Mutating an antibody Fv against a Peribacillus DUF4183 protein

The surface this Fv covers on the DUF4183 domain-containing protein from Peribacillus consists of a polar loop, the largely hydrophobic strands flanking it, and a short acidic helical turn, with another loop at the edge. All structures and outcomes here are computational predictions, and none comes from an assay.

Target: MPKRVVAYEFYAVANGCQRVFVEEDGITDIEKQVIPDPAKVSYMNLFINGVLQPHDNYTVEAGKLTLNTVDAPITGTPIILQTIII

Starting Fv: VH: EVQLVESGGGLVQPGGSLRLSCAASEFDIDEYMMSWVRQAPGKGLEWVSVISFDGSIKYADSVKGRFTISRDSSKNTLYLQMNSLRAEDTAVYYCARSRLNPGFGYWGQGTLVTVSS VL: DIQMTQPPSPLFASVGDRVTITCRASQSIFNFLAWYQQKPGKAPKLLIYKASSLRSGVPSRFSGSGSETEFTLTISSLQPDDFATYYCQQALSAEATFGQGTKVEIK

Here is the predicted structure of the unmutated complex.
């Protein structure tokens, strides 16, 4: 039997400098932008320019996403954190 | 209310140095992007430098290698160290606060820097 | 760098006029465009962000439109308090850039 899956997104556009993102940084004109506590979700995916990131490349805390890479994403790059609750 | 107060402007000879300060109140500068924006007399606005709340820094090409942005969290104060000053650096210097992509919501009153013989 | 271009200053207008100021970006900035009002001896004041979002406390006669590379600030009925210089600014890059400014002067 299929299980119910709930998905949330946090969507931001990179400015070429910032590597730490909070919920206020998300695009608000589509829907509520949420960065949940990782202890309360089943799985997280981070996409930078549509490319799935290894977990070593980022850290999530409730309300905060930190990119652990050397360089910030280039200006205009979509940043999407998807969280999944099964 | 959010306030930004710049100080440290003055008259300096070409090749000289000045340090500008921007004292912030009613918010923590470590939680925002903080920028210096300047305006030469009778001219438009020119962005100078930014320090993001994560400590990442960018400079305008016209000031790279001569200017250094920094902050002191214990004093809630933003700084601009200006070295090797030139006549074209003459301007009112504003500090300004932003977040990702919304523009500069809060500005100080500005401090005048004049570079002249 | 992303270059921002505004029409030549000054723009002459009378109280009650509909005033339109344009701004062009050298590349797409999506909707990350801010408009500022500045009066002599004062710091700029943010009017509009994300191309069309009116900042709290700004009169409703101000509106913004556009996306990508072409943007417009509109004042629906010019008031005496609106004679000022208006700047656009791309807010996509952390390395902000401003238009040259458009001064609105009394006709």
């Amino acid at each position: 039997m299929p299980k119910r899956v709930v998905a949330y997104e946090f969507y931001a556009v990179a400015n070429g400098c910032q590597r730490v993102f909070v919920e206020e940084d998300g695009i608000t004109d589509i829907e509520k932008q949420v960065i949940p506590d990782p202890a309360k979700v089943s799985y997280m995916n981070l996409f930078i320019n549509g490319v799935l990131q290894p977990h070593d490349n980022y850290t999530v805390e409730a309300g905060k996403l930190t990119l652990n890479t050397v360089d910030a994403p280039i200006t205009g790059t979509p940043i999407i954190l998807q969280t999944i609750i099964i | 209310e959010v306030q930004l107060v710049e100080s440290g402007g003055g008259l300096v000879q070409p090749g000289g140095s000045l340090r500008l300060s921007c004292a912030a109140s009613e918010f923590d500068i470590d939680e925002y992007m903080m920028s210096w924006v300047r305006q030469a007399p009778g001219k438009g606005l020119e962005w100078v430098s930014v320090i993001s709340f994560d400590g990442s820094i960018k400079y305008a090409d016209s000031v790279k290698g001569r200017f250094t942005i920094s902050r002191d969290s214990s004093k809630n104060t933003l700084y601009l160290q200006m070295n090797s000053l030139r006549a074209e650096d003459t301007a009112v210097y504003y500090c300004a606060r932003s977040r990702l992509n919304p523009g500069f919501g809060y500005w100080g009153q500005g401090t005048l820097v004049t570079v002249s013989s | 760098d992303i270059q921002m271009t505004q029409p030549p200053s000054p723009l002459f207008a009378s109280v009650g006029d509909r005033v339109t100021i344009t701004c062009r970006a050298s590349q797409s900035i999506f909707n990350f465009l801010a408009w500022y009002q500045q009066k002599p001896g004062k710091a700029p004041k943010l009017l509009i962000y994300k191309a069309s979002s009116l900042r709290s406390g700004v009169p409703s006669r101000f509106s913004g439109s556009g996306s990508e590379t072409e943007f417009t600030l509109t004042i629906s009925s010019l008031q005496p308090d609106d004679f000022a210089t208006y700047y656009c600014q791309q807010a996509l890059s952390a390395e902000a850039t401003f238009g040259q400014g458009t001064k609105v002067e009394i006709k």

Binder residues carry HC (heavy chain) or LC (light chain), and unprefixed residues belong to the target. Numbering is sequential along each chain, not Kabat. Each trial modifies the current lead, meaning the best design so far.

Trial 1. HC R99N replaces a CDR-H3 arginine that forms a salt bridge with target D25. The variant's affinity is estimated to be far lower than the starting design's. No reliable binding pose emerges, probably because a short, neutral amide lacks arginine's reach and charge beside this acidic turn.

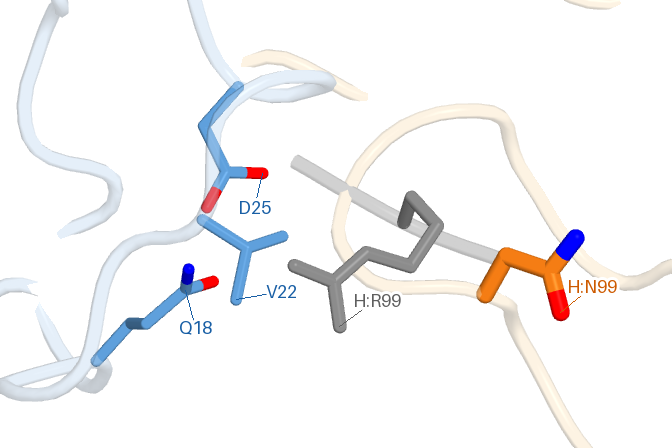
HC R99N near target Q18, V22 and D25, with the old side chain gray, the new one orange and target residues blue. Here and below, any dashes link polar atoms that lie close in one sampled model; the discussion ignores those that don't recur across predictions.

Trial 2. HC M33N changes a CDR-H1 methionine that only grazes target N15 and Q18. The modelled interface is plausibly more stable, and this becomes the current lead. The asparagine hydrogen-bonds to Q18, suggesting that a small amide suits this polar loop. LC K50 also gains a hydrogen bond to T28, and LC L92 a contact with G76.

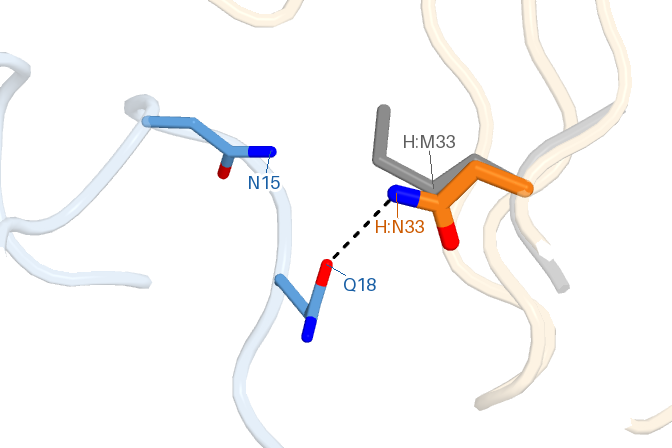
HC M33N beside target N15 and Q18.

Trial 3. HC N33L + LC S93N alters the Q18 hydrogen-bond partner and a serine that brushes N15 and T75. Introducing the pair is predicted to lower binding sharply. LC N93 rests against T75, but the leucine hardly reaches the target. HC D54 trades its V20 contacts for an R19 salt bridge, and HC F53 leaves V22. Losing the Q18 bond is a likely contributor.

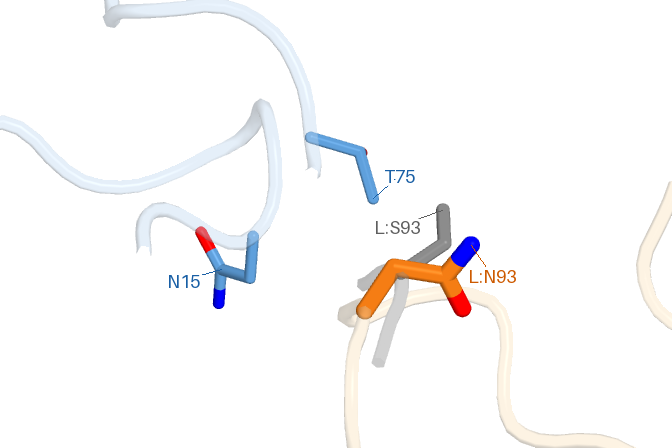
LC S93N beside target N15 and T75.

Trial 4. HC N33D + HC S98G + LC F30Q changes that same asparagine, a serine with no lasting target contact, and a phenylalanine skimming V13 and G76. Predicted binding trails the current lead badly. LC S93 gains contact with T75 and the glutamine still skims the same residues, but the aspartate makes no bond to Q18. It may miss asparagine's hydrogen-bond donor, or the glycine may loosen CDR-H3.

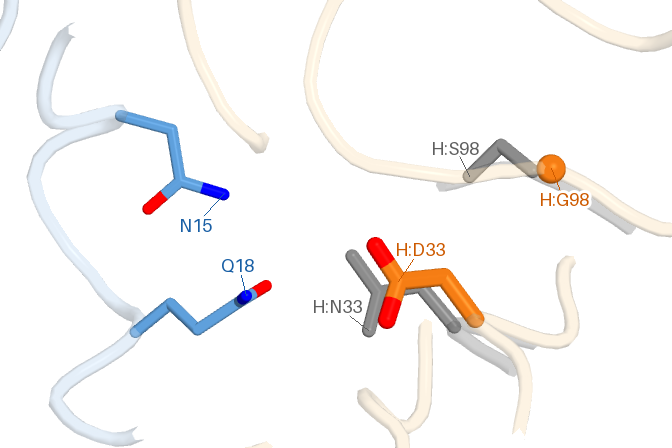
HC N33D and HC S98G, with target N15 and Q18.

Trial 5. HC F53I + HC R99Y + HC L100N replaces a ring lying on Q18, V20 and V22, the arginine, which here rests against E24, and a leucine contacting N15, Q18, F21 and D25. With these in place, the binder is expected to underperform the current lead severely. It has no dependable pose. Removing the arginine could be enough, as in trial 1, and a polar replacement for the central leucine probably adds to the cost.

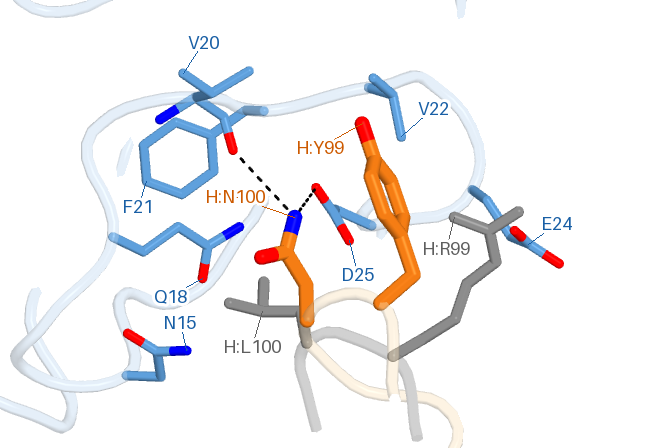
HC L100N and HC R99Y among target N15, Q18, V20, F21, V22, E24 and D25.

Trial 6. HC F53Y + HC N101F + LC A94S changes the same ring, an asparagine at the fringe of V13 and N15, and an alanine that contacts N15 and C17 and bonds backbone to backbone with N15. Estimated affinity falls far below the current lead's, with no convincing pose. All three side chains grow, so crowding is possible, but the cause is unresolved.

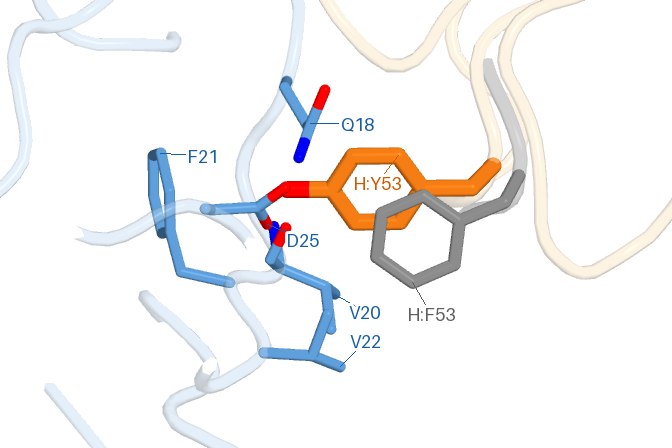
HC F53Y laid onto the earlier design's pose, with target Q18, V20, F21, V22 and D25.

Trial 7. HC S56D + HC N101D + LC L92E replaces a serine that touches C17 and hydrogen-bonds to its backbone, the asparagine near V13 and N15, and a leucine against T75 and G76. The predicted interface is much less stable, and its geometry is uncertain. Three new carboxylates may be costly to bury against uncharged partners on an already acidic face.

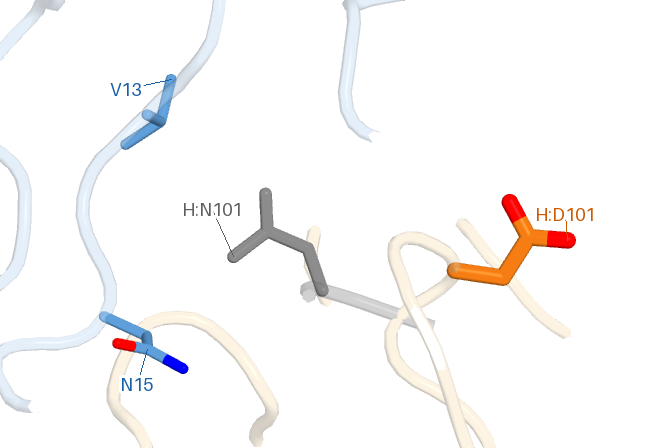
HC N101D laid onto the earlier design's pose, with target V13 and N15.

Trial 8. HC D54L + HC R99K + LC L92I changes an aspartate that contacts Q18 and V20 and hydrogen-bonds to the R19 and V20 backbone, the arginine by E24, and the leucine on T75 and G76. The combination is predicted to weaken binding greatly, and no trustworthy pose results. Leucine's side chain cannot make those backbone bonds, and lysine keeps arginine's charge without its broad guanidinium group. Either could matter.

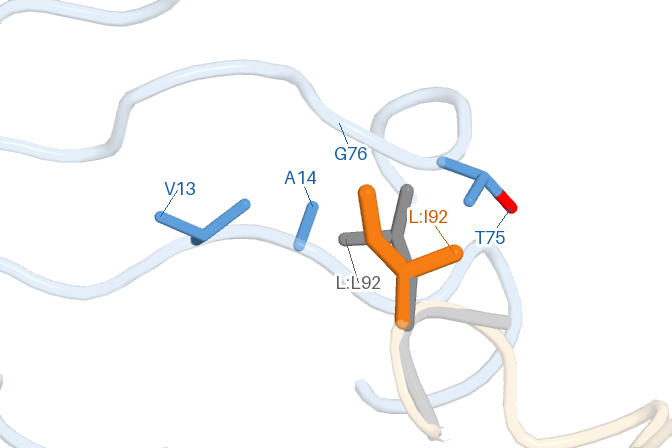
LC L92I laid onto the earlier design's pose, with target V13, A14, T75 and G76.

Trial 9. HC R99Y + LC F32R + LC K50R alters the arginine by E24, a phenylalanine lying on V13 and I27, and the lysine bonded to T28. Computed binding lags far behind the current lead, again without a settled pose. Besides removing HC R99, this puts a charge where a ring covered two hydrophobic side chains, probably a poor exchange.

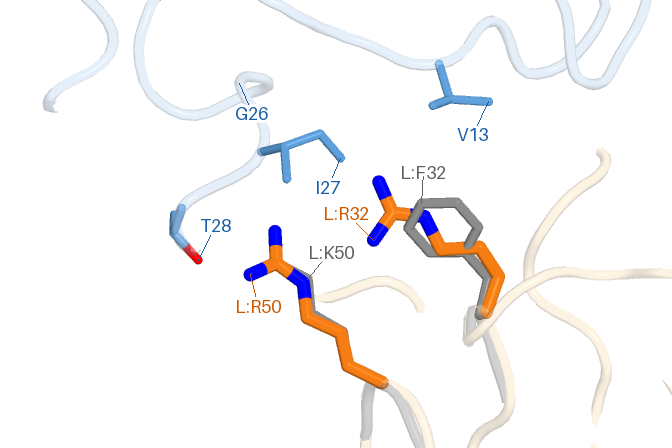
LC F32R and LC K50R laid onto the earlier design's pose, with target V13, G26, I27 and T28.

Trial 10. HC S56G + HC G105F + LC F30Q changes the serine bonded to C17, a glycine with no regular target contact, and the ring skimming V13 and G76. This binder is predicted to outperform the current lead and takes its place. HC G56 only brushes C17, HC F105 makes no steady contact, and LC Q30 stays peripheral. LC K50 swaps its T28 bond for a D29 salt bridge, while LC A94 leaves C17. These contacts do not clearly explain the gain, and no single mutation can take credit.

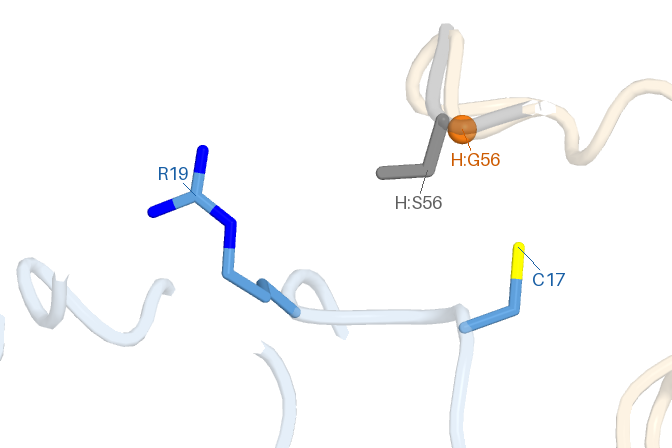
HC S56G beside target C17 and R19.

Trial 11. LC N31H replaces an asparagine just within reach of D29. Affinity is estimated to be close to that of the current lead, which stays. The histidine makes no lasting contact. LC Q30 gains a hydrogen bond to the G76 backbone while LC K50 loses its salt bridge, and the two may cancel.

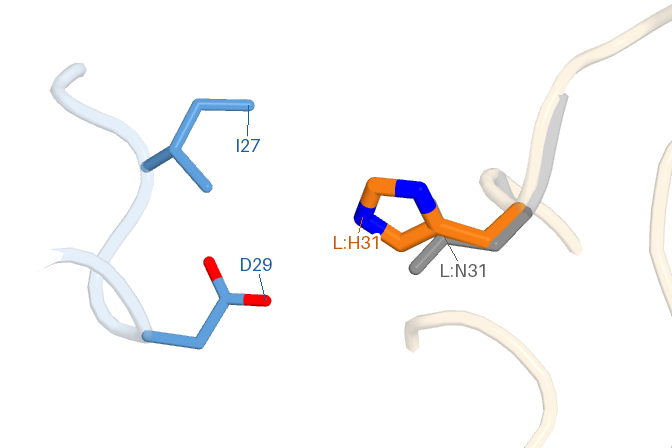
LC N31H near target I27 and D29.

Trial 12. HC F53A + HC D54T + LC L92V changes the ring on Q18, V20 and V22, the aspartate bonded to the R19 and V20 backbone, and the leucine on T75 and G76. The modelled interface comes out far less stable. The alanine loses hold of the target, the threonine keeps only V20 packing, and the valine only T75. A new bond from HC N101 to the V13 backbone and restored contact between LC A94 and C17 apparently cannot compensate.

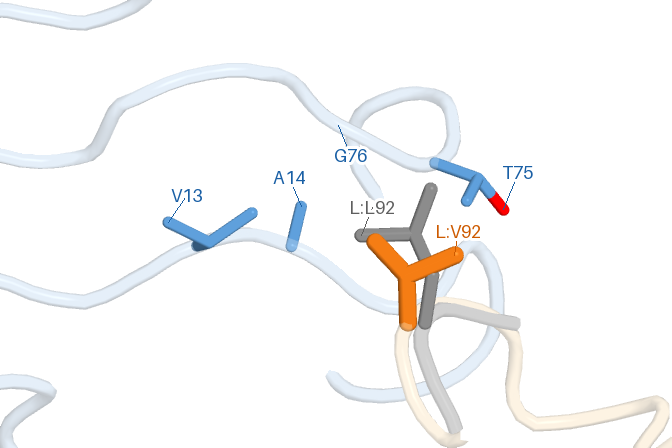
LC L92V beside target V13, A14, T75 and G76.

Trial 13. HC F53L + HC P102S changes that ring again, along with a proline that has no steady target contact. The pair is predicted to raise binding and becomes the current lead. The leucine keeps Q18 and V20 but not V22, and the serine remains out of contact. HC S52 now meets Q18, and HC D54 exchanges its V20 backbone bond for packing and a salt bridge with R19. Salt bridges from HC R99 to D25 and LC K50 to D29 are lost. Leucine may let CDR-H2 sit better, though removing the proline could also help.

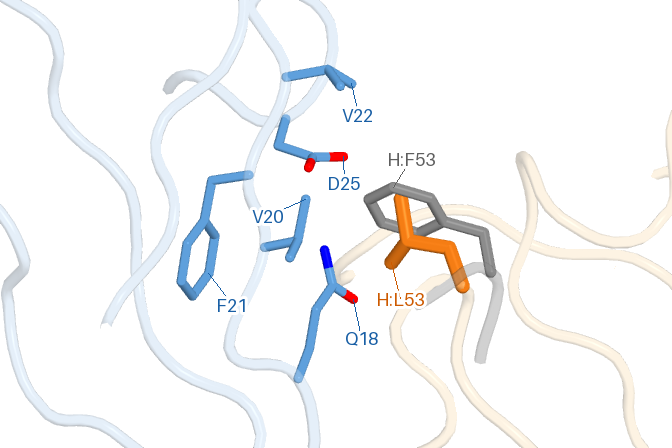
HC F53L among target Q18, V20, F21, V22 and D25.

Trial 14. HC L53Y + HC D54N + LC N31E replaces the leucine on Q18 and V20, the aspartate gripping R19 and touching Q18 and V20, and an asparagine now clear of the target. Predicted binding falls short of the current lead. The tyrosine keeps the packing and hydrogen-bonds to Q18 and D25, but HC N54 retains only V20, HC S52 leaves Q18, and the glutamate finds no partner. Losing the grip on R19 probably outweighs the new bonds.

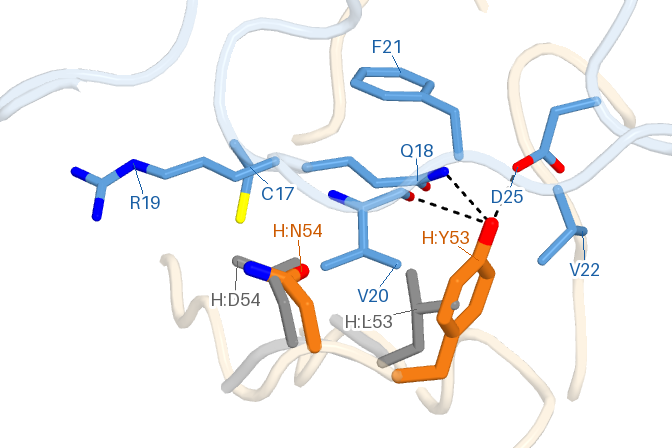
HC L53Y and HC D54N among target C17, Q18, R19, V20, F21, V22 and D25.

Trial 15. HC I57W changes an isoleucine that grazes C17. With tryptophan in place, the binder is expected to roughly match the current lead, which is retained. The ring also only grazes C17, and HC D54 loses its Q18 contact. The extra bulk seems to find little to cover.

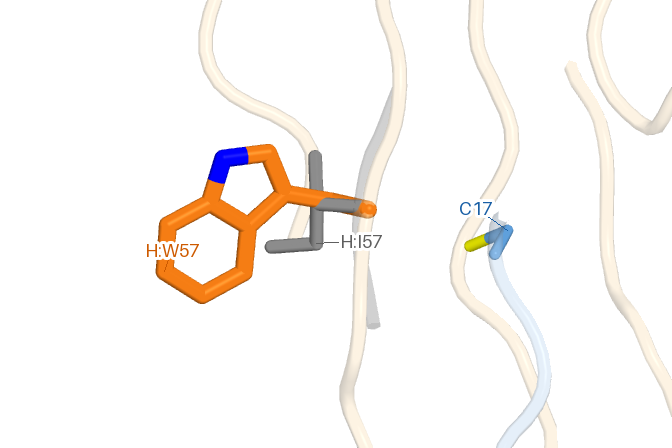
HC I57W near target C17.

Trial 16. HC S52V replaces a serine resting against Q18. Estimated affinity is about the same, so the current lead stands. The valine contacts both C17 and Q18, while HC D54 regains its V20 backbone bond and loses the R19 salt bridge, plausibly an even trade.

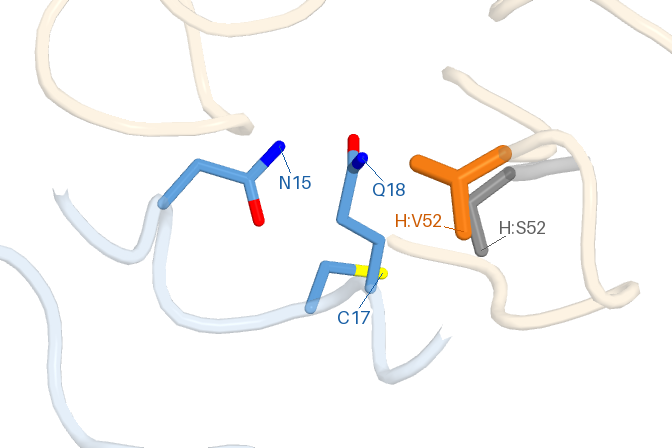
HC S52V beside target N15, C17 and Q18.

The best design overall comes from trial 13 and carries HC M33N + F53L + S56G + P102S + G105F and LC F30Q. It is predicted to bind far better than the start, with a confidently modelled interface.

Final Fv: VH: EVQLVESGGGLVQPGGSLRLSCAASEFDIDEYNMSWVRQAPGKGLEWVSVISLDGGIKYADSVKGRFTISRDSSKNTLYLQMNSLRAEDTAVYYCARSRLNSGFFYWGQGTLVTVSS VL: DIQMTQPPSPLFASVGDRVTITCRASQSIQNFLAWYQQKPGKAPKLLIYKASSLRSGVPSRFSGSGSETEFTLTISSLQPDDFATYYCQQALSAEATFGQGTKVEIK

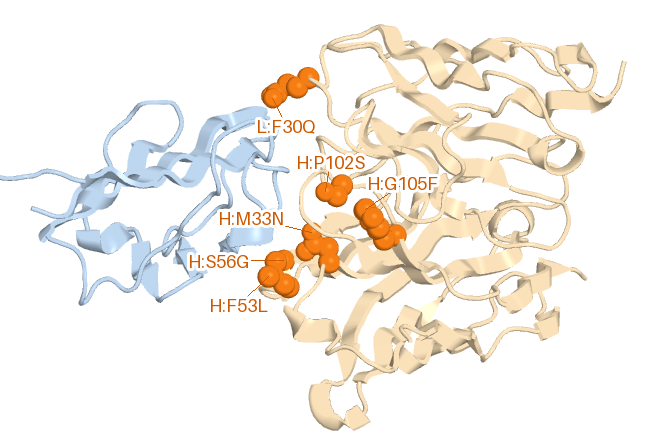
The final complex, with the target pale blue, the binder pale orange and side chains that differ from the start as orange spheres.

So what does this target want? The predictions favor polar partners for its central loop: asparagine at HC 33 for Q18, aspartate at HC 54 for R19, and the LC A94 backbone for N15, with HC K58 lying against C17. They favor hydrophobic cover around those bonds, from HC L53 on Q18 and V20, HC L100 across N15, Q18, F21 and D25, LC F32 on V13 and I27, and LC L92 on T75. They also favor arginine at HC 99 beside E24, even though its D25 salt bridge is absent from the final model.

Avoid replacing that arginine, since every variant without it loses its predicted pose. The results also discourage swapping out HC N33 or HC D54, cutting HC 53 down to alanine, and putting charges at LC 32 or LC 92, although those warnings rest on combined mutations. HC 52, HC 57 and LC 31 each tolerate the single substitution tried, with no clear predicted gain.